Mutating a nanobody against a prolyl-tRNA synthetase associated protein

The target was human putative prolyl-tRNA synthetase associated domain-containing protein 1.

Target sequence: MAGAELGAALEQRLGALAIHTEVVEHPEVFTVEEMMPHIQHLKGAHSKNLFLKDKKKKNYWLVTVLHDRQINLNELAKQLGVGSGNLRFADETAMLEKLKVGQGCATPLALFCDGGDVKFVLDSAFLEGGHEKVYFHPMTNAATMGLSPEDFLTFVKMTGHDPIILNFD

Starting nanobody, numbered sequentially along the chain: EVQLVESGGGLVQPGRSLTLSCAASGFTVSSSYMGWYRQAPGKQRELVAAIYKSRLYYADSVKGRFTISRDNAKNSIYLQMNSLRPEDTALYYCARSRGSAFDDDRVWGQGTQVTVSS

Here is the predicted structure of the unmutated complex.
């Protein structure tokens, strides 16, 4: 249901912004370990995406980090001003409601689907590493899309999201 | 309480076969991302095979030799390992993964040792 129509909507928005992309198709992947053999030859920064909720507030967070980061949710909560122990993974139902993508498909490219309930956190390495391309799933986990970091930020801001930039080193 | 208990490891000669079992409790394997991982001495843990709904994954190093399977009635997964090689020697773990990309919120078993040696 969501894949083809949402993929077309994504490409329409990117086209309206004159954003050039590179798309590589591959089998569905559900983990970084499954993904990397198909895409590790692509020069640039590869990502993983955590969709989280604040236990005490009706806030959702999308956190995009380099694919090989190890994330401690309690440390992240502290950096974001969320009380210790209050960040937890949101379930697939919440992700489908807010971002219109299912399990394995979490991506900042889905932020155009969010009506203002999702806060976006971005690993500073995507912007500071000198990468020509950054890579994300384009509404499906059967493909990976590359675009420049500058074009990526333009896209995110045009979705109405102002990213919180954090250092995960 | 979520638990995973691996069994079936042992010492075998190259070219032989072993079947590993992973019995799960506290959750349903049929709706979960379940994986077999291995860790050789001095190396990082690596994903060997995984099953999620009808979808199967195998690492390139084991394709054609290993088969993952699931028995929903026994709430268990298995790894059939054929044509074993010395480089398959490792501690093998079963894991259930959750989270946005199944890279997070993993529960691990204690592991079962597989040693392939003449």
């Amino acid at each position: 249901m969501a894949g083809a129509e949402l993929g077309a909507a994504l490409e329409q928005r990117l086209g309206a912004l004159a954003i050039h992309t590179e798309v590589v198709e591959h089998p569905e992947v559900f983990t970084v370990e499954e993904m990397m053999p198909h895409i590790q030859h692509l020069k640039g920064a590869h990502s993983k995406n955590l969709f989280l909720k604040d236990k005490k507030k009706k806030n959702y967070w999308l956190v995009t980090v380099l694919h090989d980061r190890q994330i401690n949710l309690n440390e992240l909560a502290k950096q974001l001003g969320v009380g210790s122990g209050n960040l937890r993974f949101a379930d697939e139902t919440a992700m489908l409601e807010k971002l219109k993508v299912g399990q394995g498909c979490a991506t900042p490219l889905a932020l155009f689907c969010d009506g203002g309930d999702v806060k976006f956190v971005l690993d500073s390495a995507f912007l500071e590493g000198g990468h020509e391309k950054v890579y994300f799933h384009p509404m499906t986990n059967a493909a990976t899309m590359g675009l420049s970091p500058e074009d990526f930020l333009t896209f995110v801001k045009m979705t109405g999201h102002d990213p919180i930039i954090l250092n995960f080193d | 309480e979520v638990q995973l208990v691996e069994s079936g490891g042992g010492l075998v000669q190259p070219g032989r076969s072993l079947t590993l079992s992973c019995a799960a409790s506290g959750f349903t394997v049929s709706s979960s991302y379940m994986g077999w991982y291995r860790q050789a001495p001095g190396k990082q843990r690596e994903l060997v095979a995984a099953i999620y709904k009808s979808r199967l994954y195998y690492a390139d190093s084991v394709k054609g030799r290993f088969t993952i399977s699931r028995d929903n009635a026994k709430n268990s997964i298995y790894l059939q390992m054929n044509s074993l090689r010395p480089e398959d020697t490792a501690l093998y773990y079963c894991a259930r993964s959750r989270g946005s990309a199944f890279d997070d919120d993993r529960v691990w078993g204690q592991g079962t040792q597989v040693t392939v040696s003449s």

All structures and binding effects described here were predicted by computer, and none was measured in a laboratory.

With S100→F + F102→H + D105→M, the complex was predicted to weaken greatly relative to the starting design, the first reference. In the binder's CDR3 loop, S100 had hydrogen-bonded to the backbone of target F51, while F102 lay against target F30 and Q103. The mutant could not be placed reliably on the target, so there were no new contacts to explain the loss.

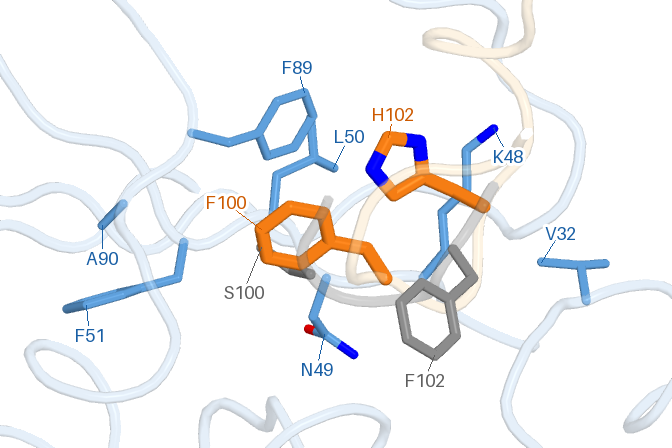
S100→F + F102→H near target K48, L50 and F89, with old side chains in gray, new ones in orange and target residues in blue. In every panel, a dashed line is a polar contact in that particular model; the text counts only contacts that most of the models share.

Y52→N + S100→Q was modelled as roughly affinity-neutral. The small N52 gave up most of the tyrosine's packing against target F30 and Q103. Meanwhile the binder shifted, and the longer Q100 hydrogen-bonded to target H137 and the backbone of V29 and G104. Gains and losses may have cancelled, and the reference stayed.

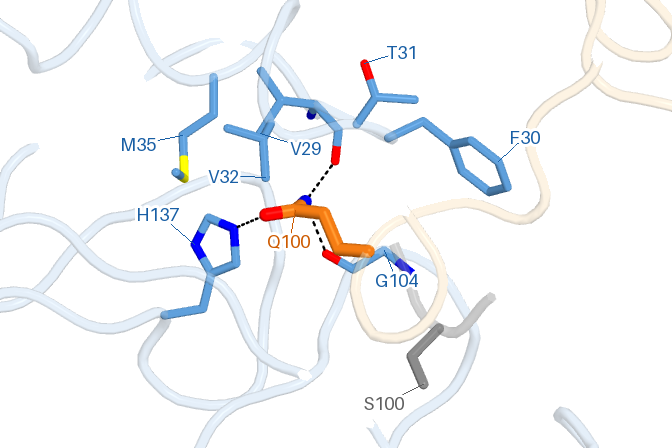
S100→Q with target V29, G104 and H137, the old binder overlaid on the new pose.

For A101→S + F102→Y, the predicted outcome was a loss of affinity. S101 rested against target L50, where the alanine had made only glancing contacts elsewhere. Y102 kept the packing on target F30 and Q103 and added a hydrogen bond to Q103. These apparent gains did not explain the result.

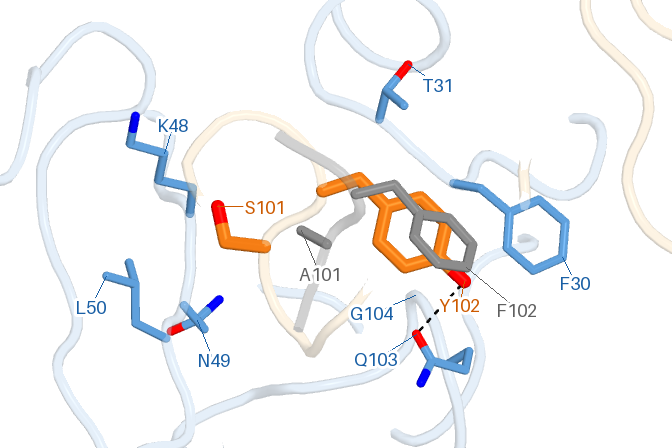
A101→S + F102→Y with target F30, L50 and Q103.

After Y33→R + F102→Y, computed affinity stood far below that of the reference. In CDR1, Y33 had packed against target F30, T31 and E34 and hydrogen-bonded to E34. Arginine made a salt bridge to E34 but lost T31, the binder shifted, and Y102 ended up against target K48, L50 and F89. A charge pair may have been a poor substitute for the ring's fit.

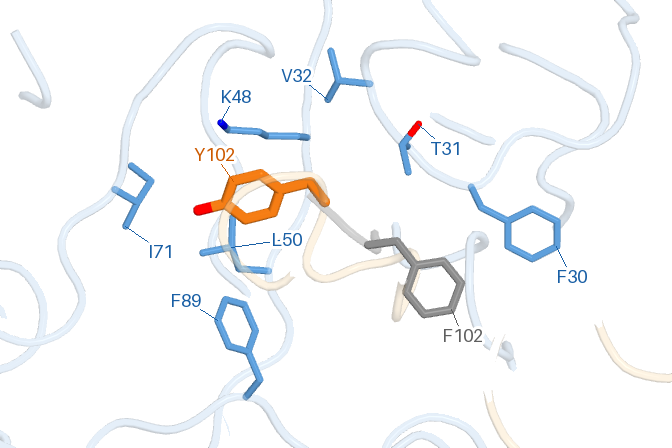
F102→Y with target F30, K48, L50 and F89.

Here is what R55→H + F102→G did to the binder: it raised predicted affinity. In CDR2, H55 gave up the arginine's contacts with target E28 and its salt bridge to E34, instead lying against F30 and E34 with a hydrogen bond to the latter. G102 made no lasting contact. The compact histidine may have fitted better, or glycine may have let CDR3 rearrange, as binder D103 and D104 now paired with target K48. Both mutations were carried into the new reference.

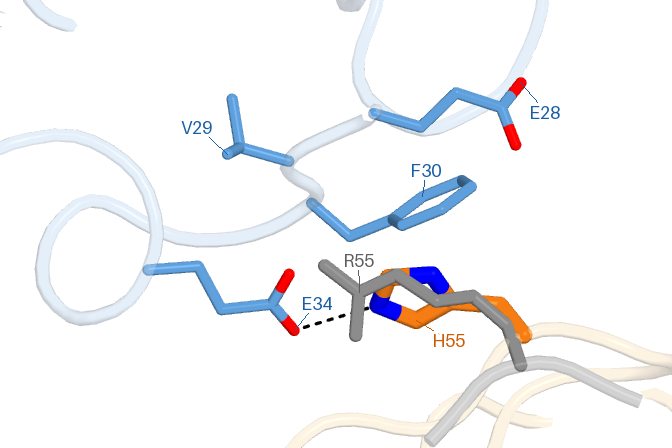
R55→H with target E28, F30 and E34.

Owing to H55→Y + A101→I, the modelled complex weakened sharply. Y55 kept a hydrogen bond to target E34, but its packing moved from E34 toward E28. I101 reached target F89 and lost the alanine's backbone hydrogen bond with N49, while binder D104 lost its bond to the backbone of target I71. The added hydrophobic contact may not have repaid those polar losses.

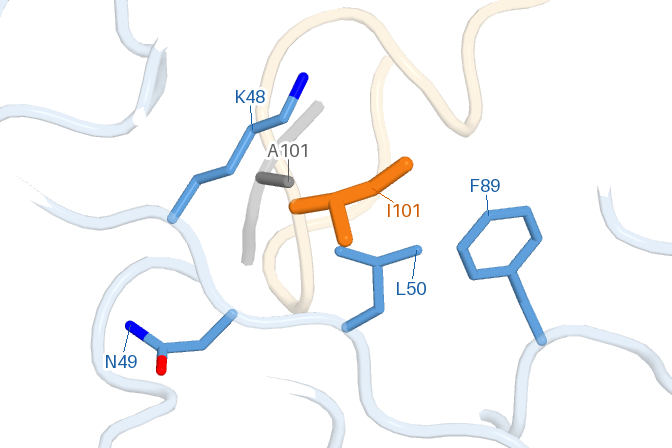
A101→I with target N49, L50 and F89.

Y33→R + Y57→R was predicted to be strongly affinity-reducing. Both tyrosines had rested on target E34, and both arginines formed salt bridges with it. However, position 33 lost target T31, and binder H55 lost its packing on target F30 and its hydrogen bond to E34. Crowding long, positive side chains around one glutamate seemed to disrupt a better aromatic arrangement.

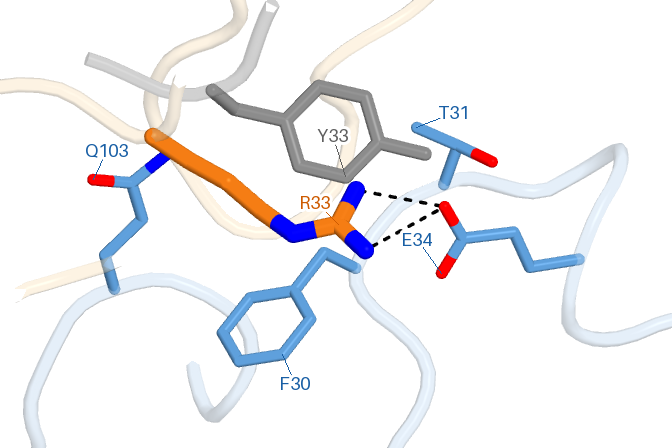
Y33→R with target F30, T31 and E34.

For A101→L + D103→F + D104→Y, the prediction was a drop in affinity. L101 kept the backbone bond with target N49, F103 spread over a patch including target L50, I71 and F89, and Y104 bonded to the target backbone from F30 to V32. The cost was the salt bridges from both aspartates to target K48, along with D104's hold on I71, and these may have been worth more than the extra packing.

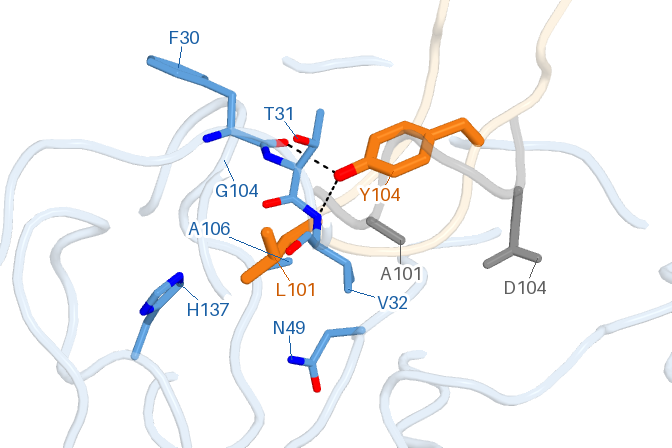
A101→L + D104→Y with target T31, N49 and H137.

Expected affinity after H55→Y + A101→S fell below that of the reference. Y55 retained the histidine's contacts and added target E28. S101 kept the backbone bond with target N49 but no longer rested on L50, and binder D104 came away from target I71. The loss may therefore have arisen in CDR3, though either mutation could have caused it.

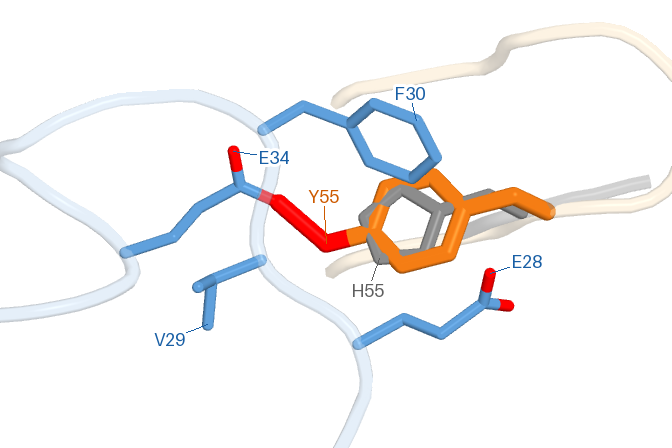
H55→Y with target E28, F30 and E34.

What Y33→E + S100→V did was lower predicted affinity by a wide margin. E33 put a negative charge beside target E34, where the tyrosine had offered a hydrogen bond, so repulsion was a likely contributor. Valine has no hydroxyl, and V100 lost the serine's hydrogen bond to the backbone of target N49, only brushing the surrounding surface.

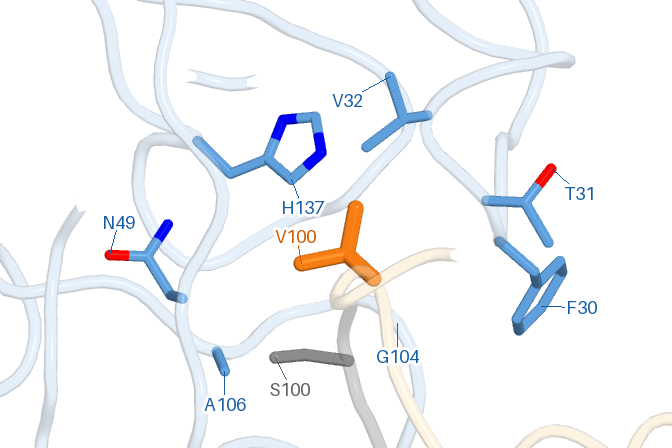
S100→V with target F30, N49 and G104.

With K53→R + R98→K + A101→Y, the complex was predicted to hold about as well as before. R53 formed a salt bridge to target E92, whereas the lysine had lacked a stable partner, and position 98 made little contact either way. Y101 packed along target F30 to V32 and hydrogen-bonded to H137. Losing the backbone bond to target N49 and binder D104's salt bridge to target K48 may have offset these gains, and the mutations were not kept.

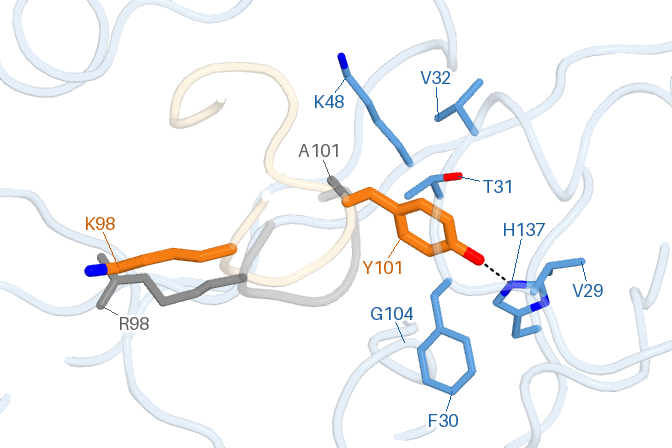
R98→K + A101→Y with target F30, K48 and H137.

K53→R + S100→P came out as about affinity-neutral in the prediction. R53 again paired with target E92. P100 traded the serine's bond to target N49 for a backbone bond with V32 and packing on K48 and L50, while binder D104 lost its polar links to target K48 and I71. It looked like an even exchange, and the reference was unchanged.

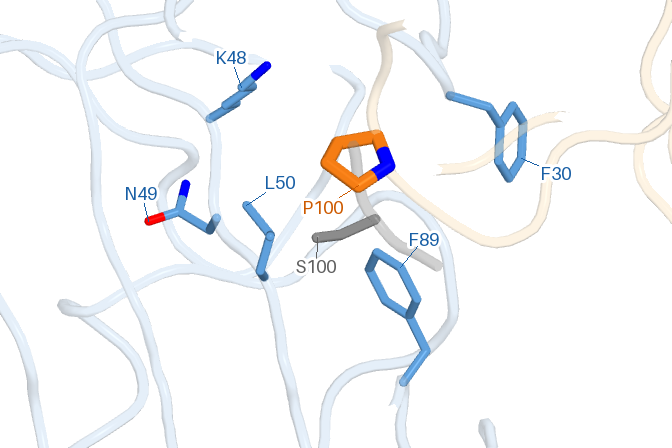
S100→P with target K48, N49 and L50, the old binder overlaid on the new pose.

For H55→K + A101→F, the computed outcome was a large loss of affinity. K55 left target F30 and E34 for a salt bridge with E28. F101 made broad contact, from target V29 to H137, but the binder shifted and its Y33 no longer packed against target T31 or E34. New contact in CDR3 apparently could not make up for loosening the grip around target E34.

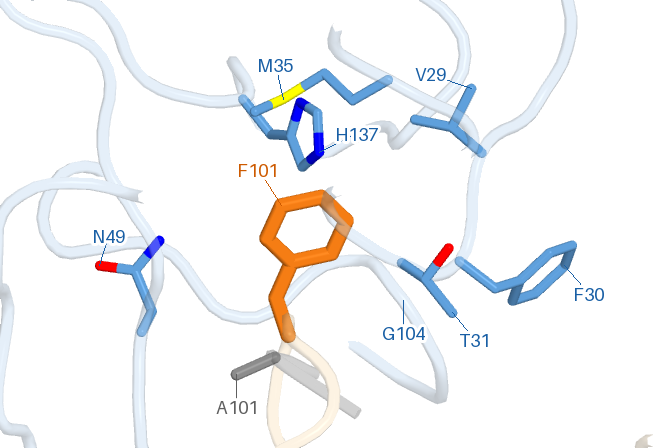
A101→F with target F30, M35 and H137.

After K53→R + G99→N + A101→E, predicted affinity stood slightly above that of the reference. R53 bridged to target E92, and N99 hydrogen-bonded to the backbone of target A90, where glycine had hardly engaged the target. E101 exchanged the alanine's packing on target L50 for K48 and made hydrogen bonds with N49, H137 and the V32 backbone. These polar groups plausibly suited a carboxylate, although no single mutation could be credited. This mutant became the reference.

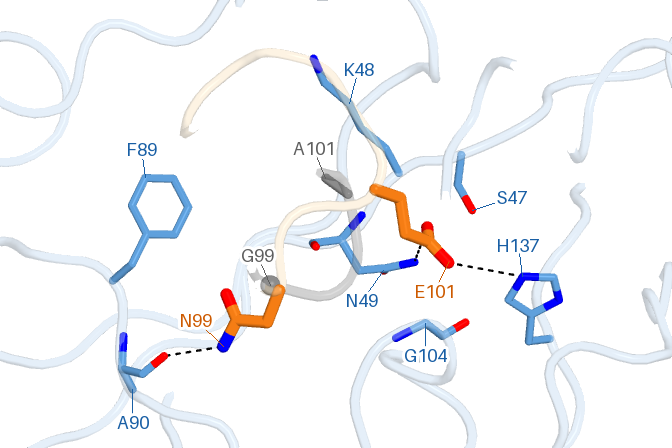
G99→N + A101→E with target N49, A90 and H137.

Here is what N99→G + E101→D did: it left modelled affinity about the same. G99 lost the bond to target A90, and the shorter D101 made only a backbone bond with target N49. Neighbours may have compensated, since binder S100 bonded to the backbone of target F51 and binder D103 paired with target K48. The reference kept N99 and E101, though their particular bonds seemed replaceable.

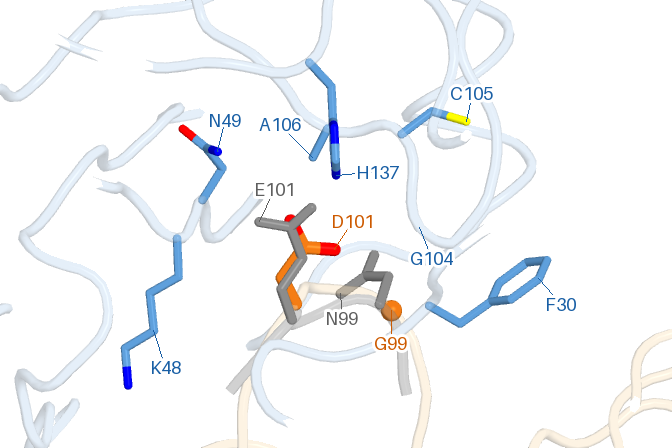
N99→G + E101→D with target K48, N49 and H137.

Owing to R53→N + H55→L, the complex was expected to become much weaker. Asparagine lacks the charge that had paired R53 with target E92, and a leucine side chain cannot supply H55's hydrogen bond to target E34. Either could have mattered, but the prediction gave no trustworthy binding arrangement in which to check.

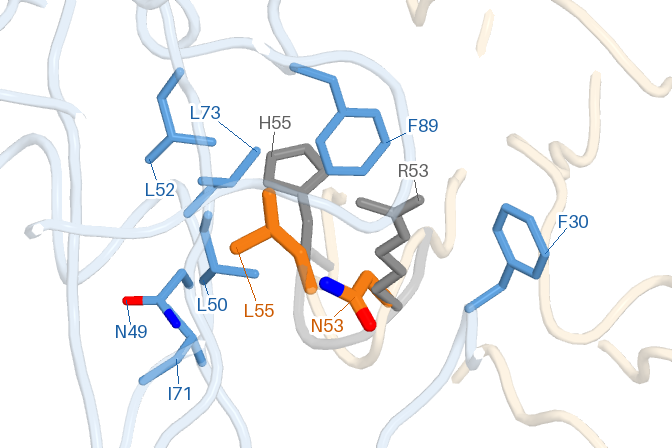
R53→N + H55→L with target F30, L50 and F89, the old binder overlaid on the new pose.

H55→Y + S100→P + E101→S was computed to be severely affinity-reducing. In the reference, H55 had sat against target F30 and E34, S100 had touched target F89, and E101 had bonded to target N49 and H137. The mutant's position on the target was too uncertain to show what became of these contacts.

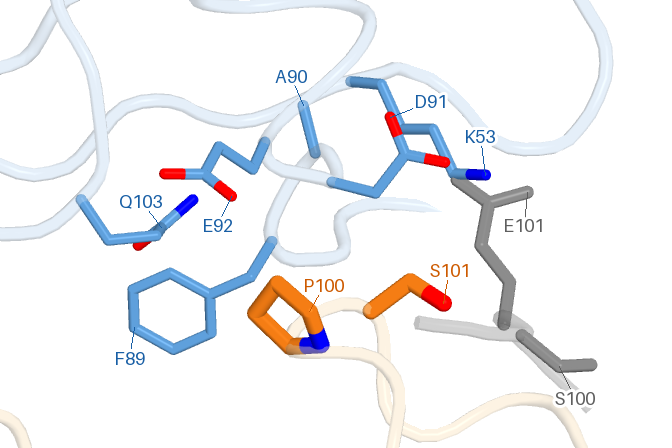
S100→P + E101→S with target F89, E92 and Q103, the old binder overlaid on the new pose.

For S97→N + S100→P, the predicted outcome was a slight gain of affinity. Position 97 only grazed the target before and after. The binder shifted, and position 100 moved from target F89 to F30 and Q103. Binder N99 gave up target A90 to pack against F89, and both it and binder E101 hydrogen-bonded to target Q103. Proline may have steadied this loop shape, but its earlier neutral and poor showings suggested that any benefit depended on the surrounding sequence. Both mutations were kept.

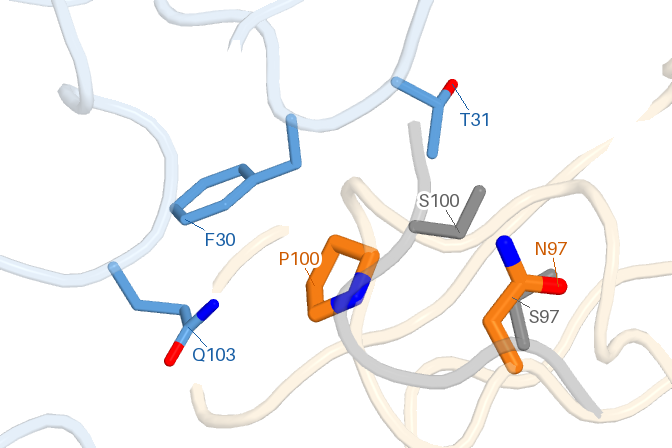
S97→N + S100→P with target F30, T31 and Q103, the old binder overlaid on the new pose.

That mutant was the best design overall, with a confidently modelled interface and predicted binding far better than at the start. It carried K53→R + R55→H + S97→N + G99→N + S100→P + A101→E + F102→G.

Final sequence: EVQLVESGGGLVQPGRSLTLSCAASGFTVSSSYMGWYRQAPGKQRELVAAIYRSHLYYADSVKGRFTISRDNAKNSIYLQMNSLRPEDTALYYCARNRNPEGDDDRVWGQGTQVTVSS

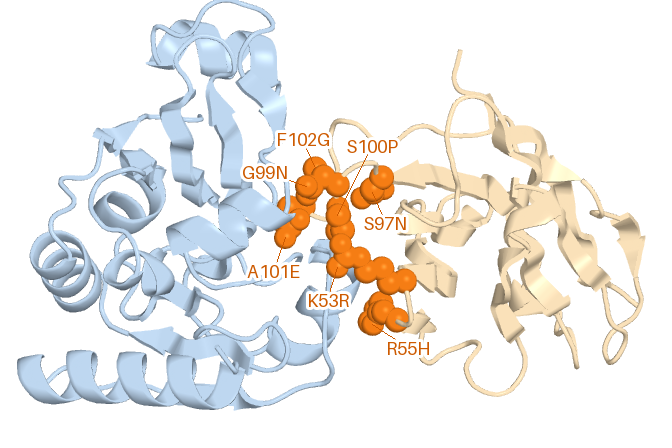
The final complex, with the target in pale blue, the binder in pale orange and side chains that differ from the start as orange spheres.

The predictions favored a binder that surrounded target F30 and E34 with rings. Binder Y33 and H55 each packed against both and hydrogen-bonded to E34, supported by Y52 on target F30 and Q103 and Y57 on target E34. Around them lay complementary charges: binder R53 with target E92, binder D103 with target K48, and binder R106 with target E33, which also touched the framework's L47. The R53 salt bridge appeared in neutral mutants too, so it did not guarantee a gain.

In CDR3, the favored combination was a polar asparagine at 99, proline at 100, an acidic residue at 101 and glycine at 102, with aspartates retained at 103 and 104, the latter holding target I71. Contacts in this loop changed readily from one mutant to the next, so these residues are best viewed as a set.

The predictions argued against a charged residue in place of binder Y33, and against tyrosine, lysine or leucine in place of H55. Mutants that added bulky hydrophobic side chains to CDR3 were neutral at best, even when they touched more of the target. Because every mutant combined several changes, these are trends across mutants, and the effect of any one mutation remains an inference.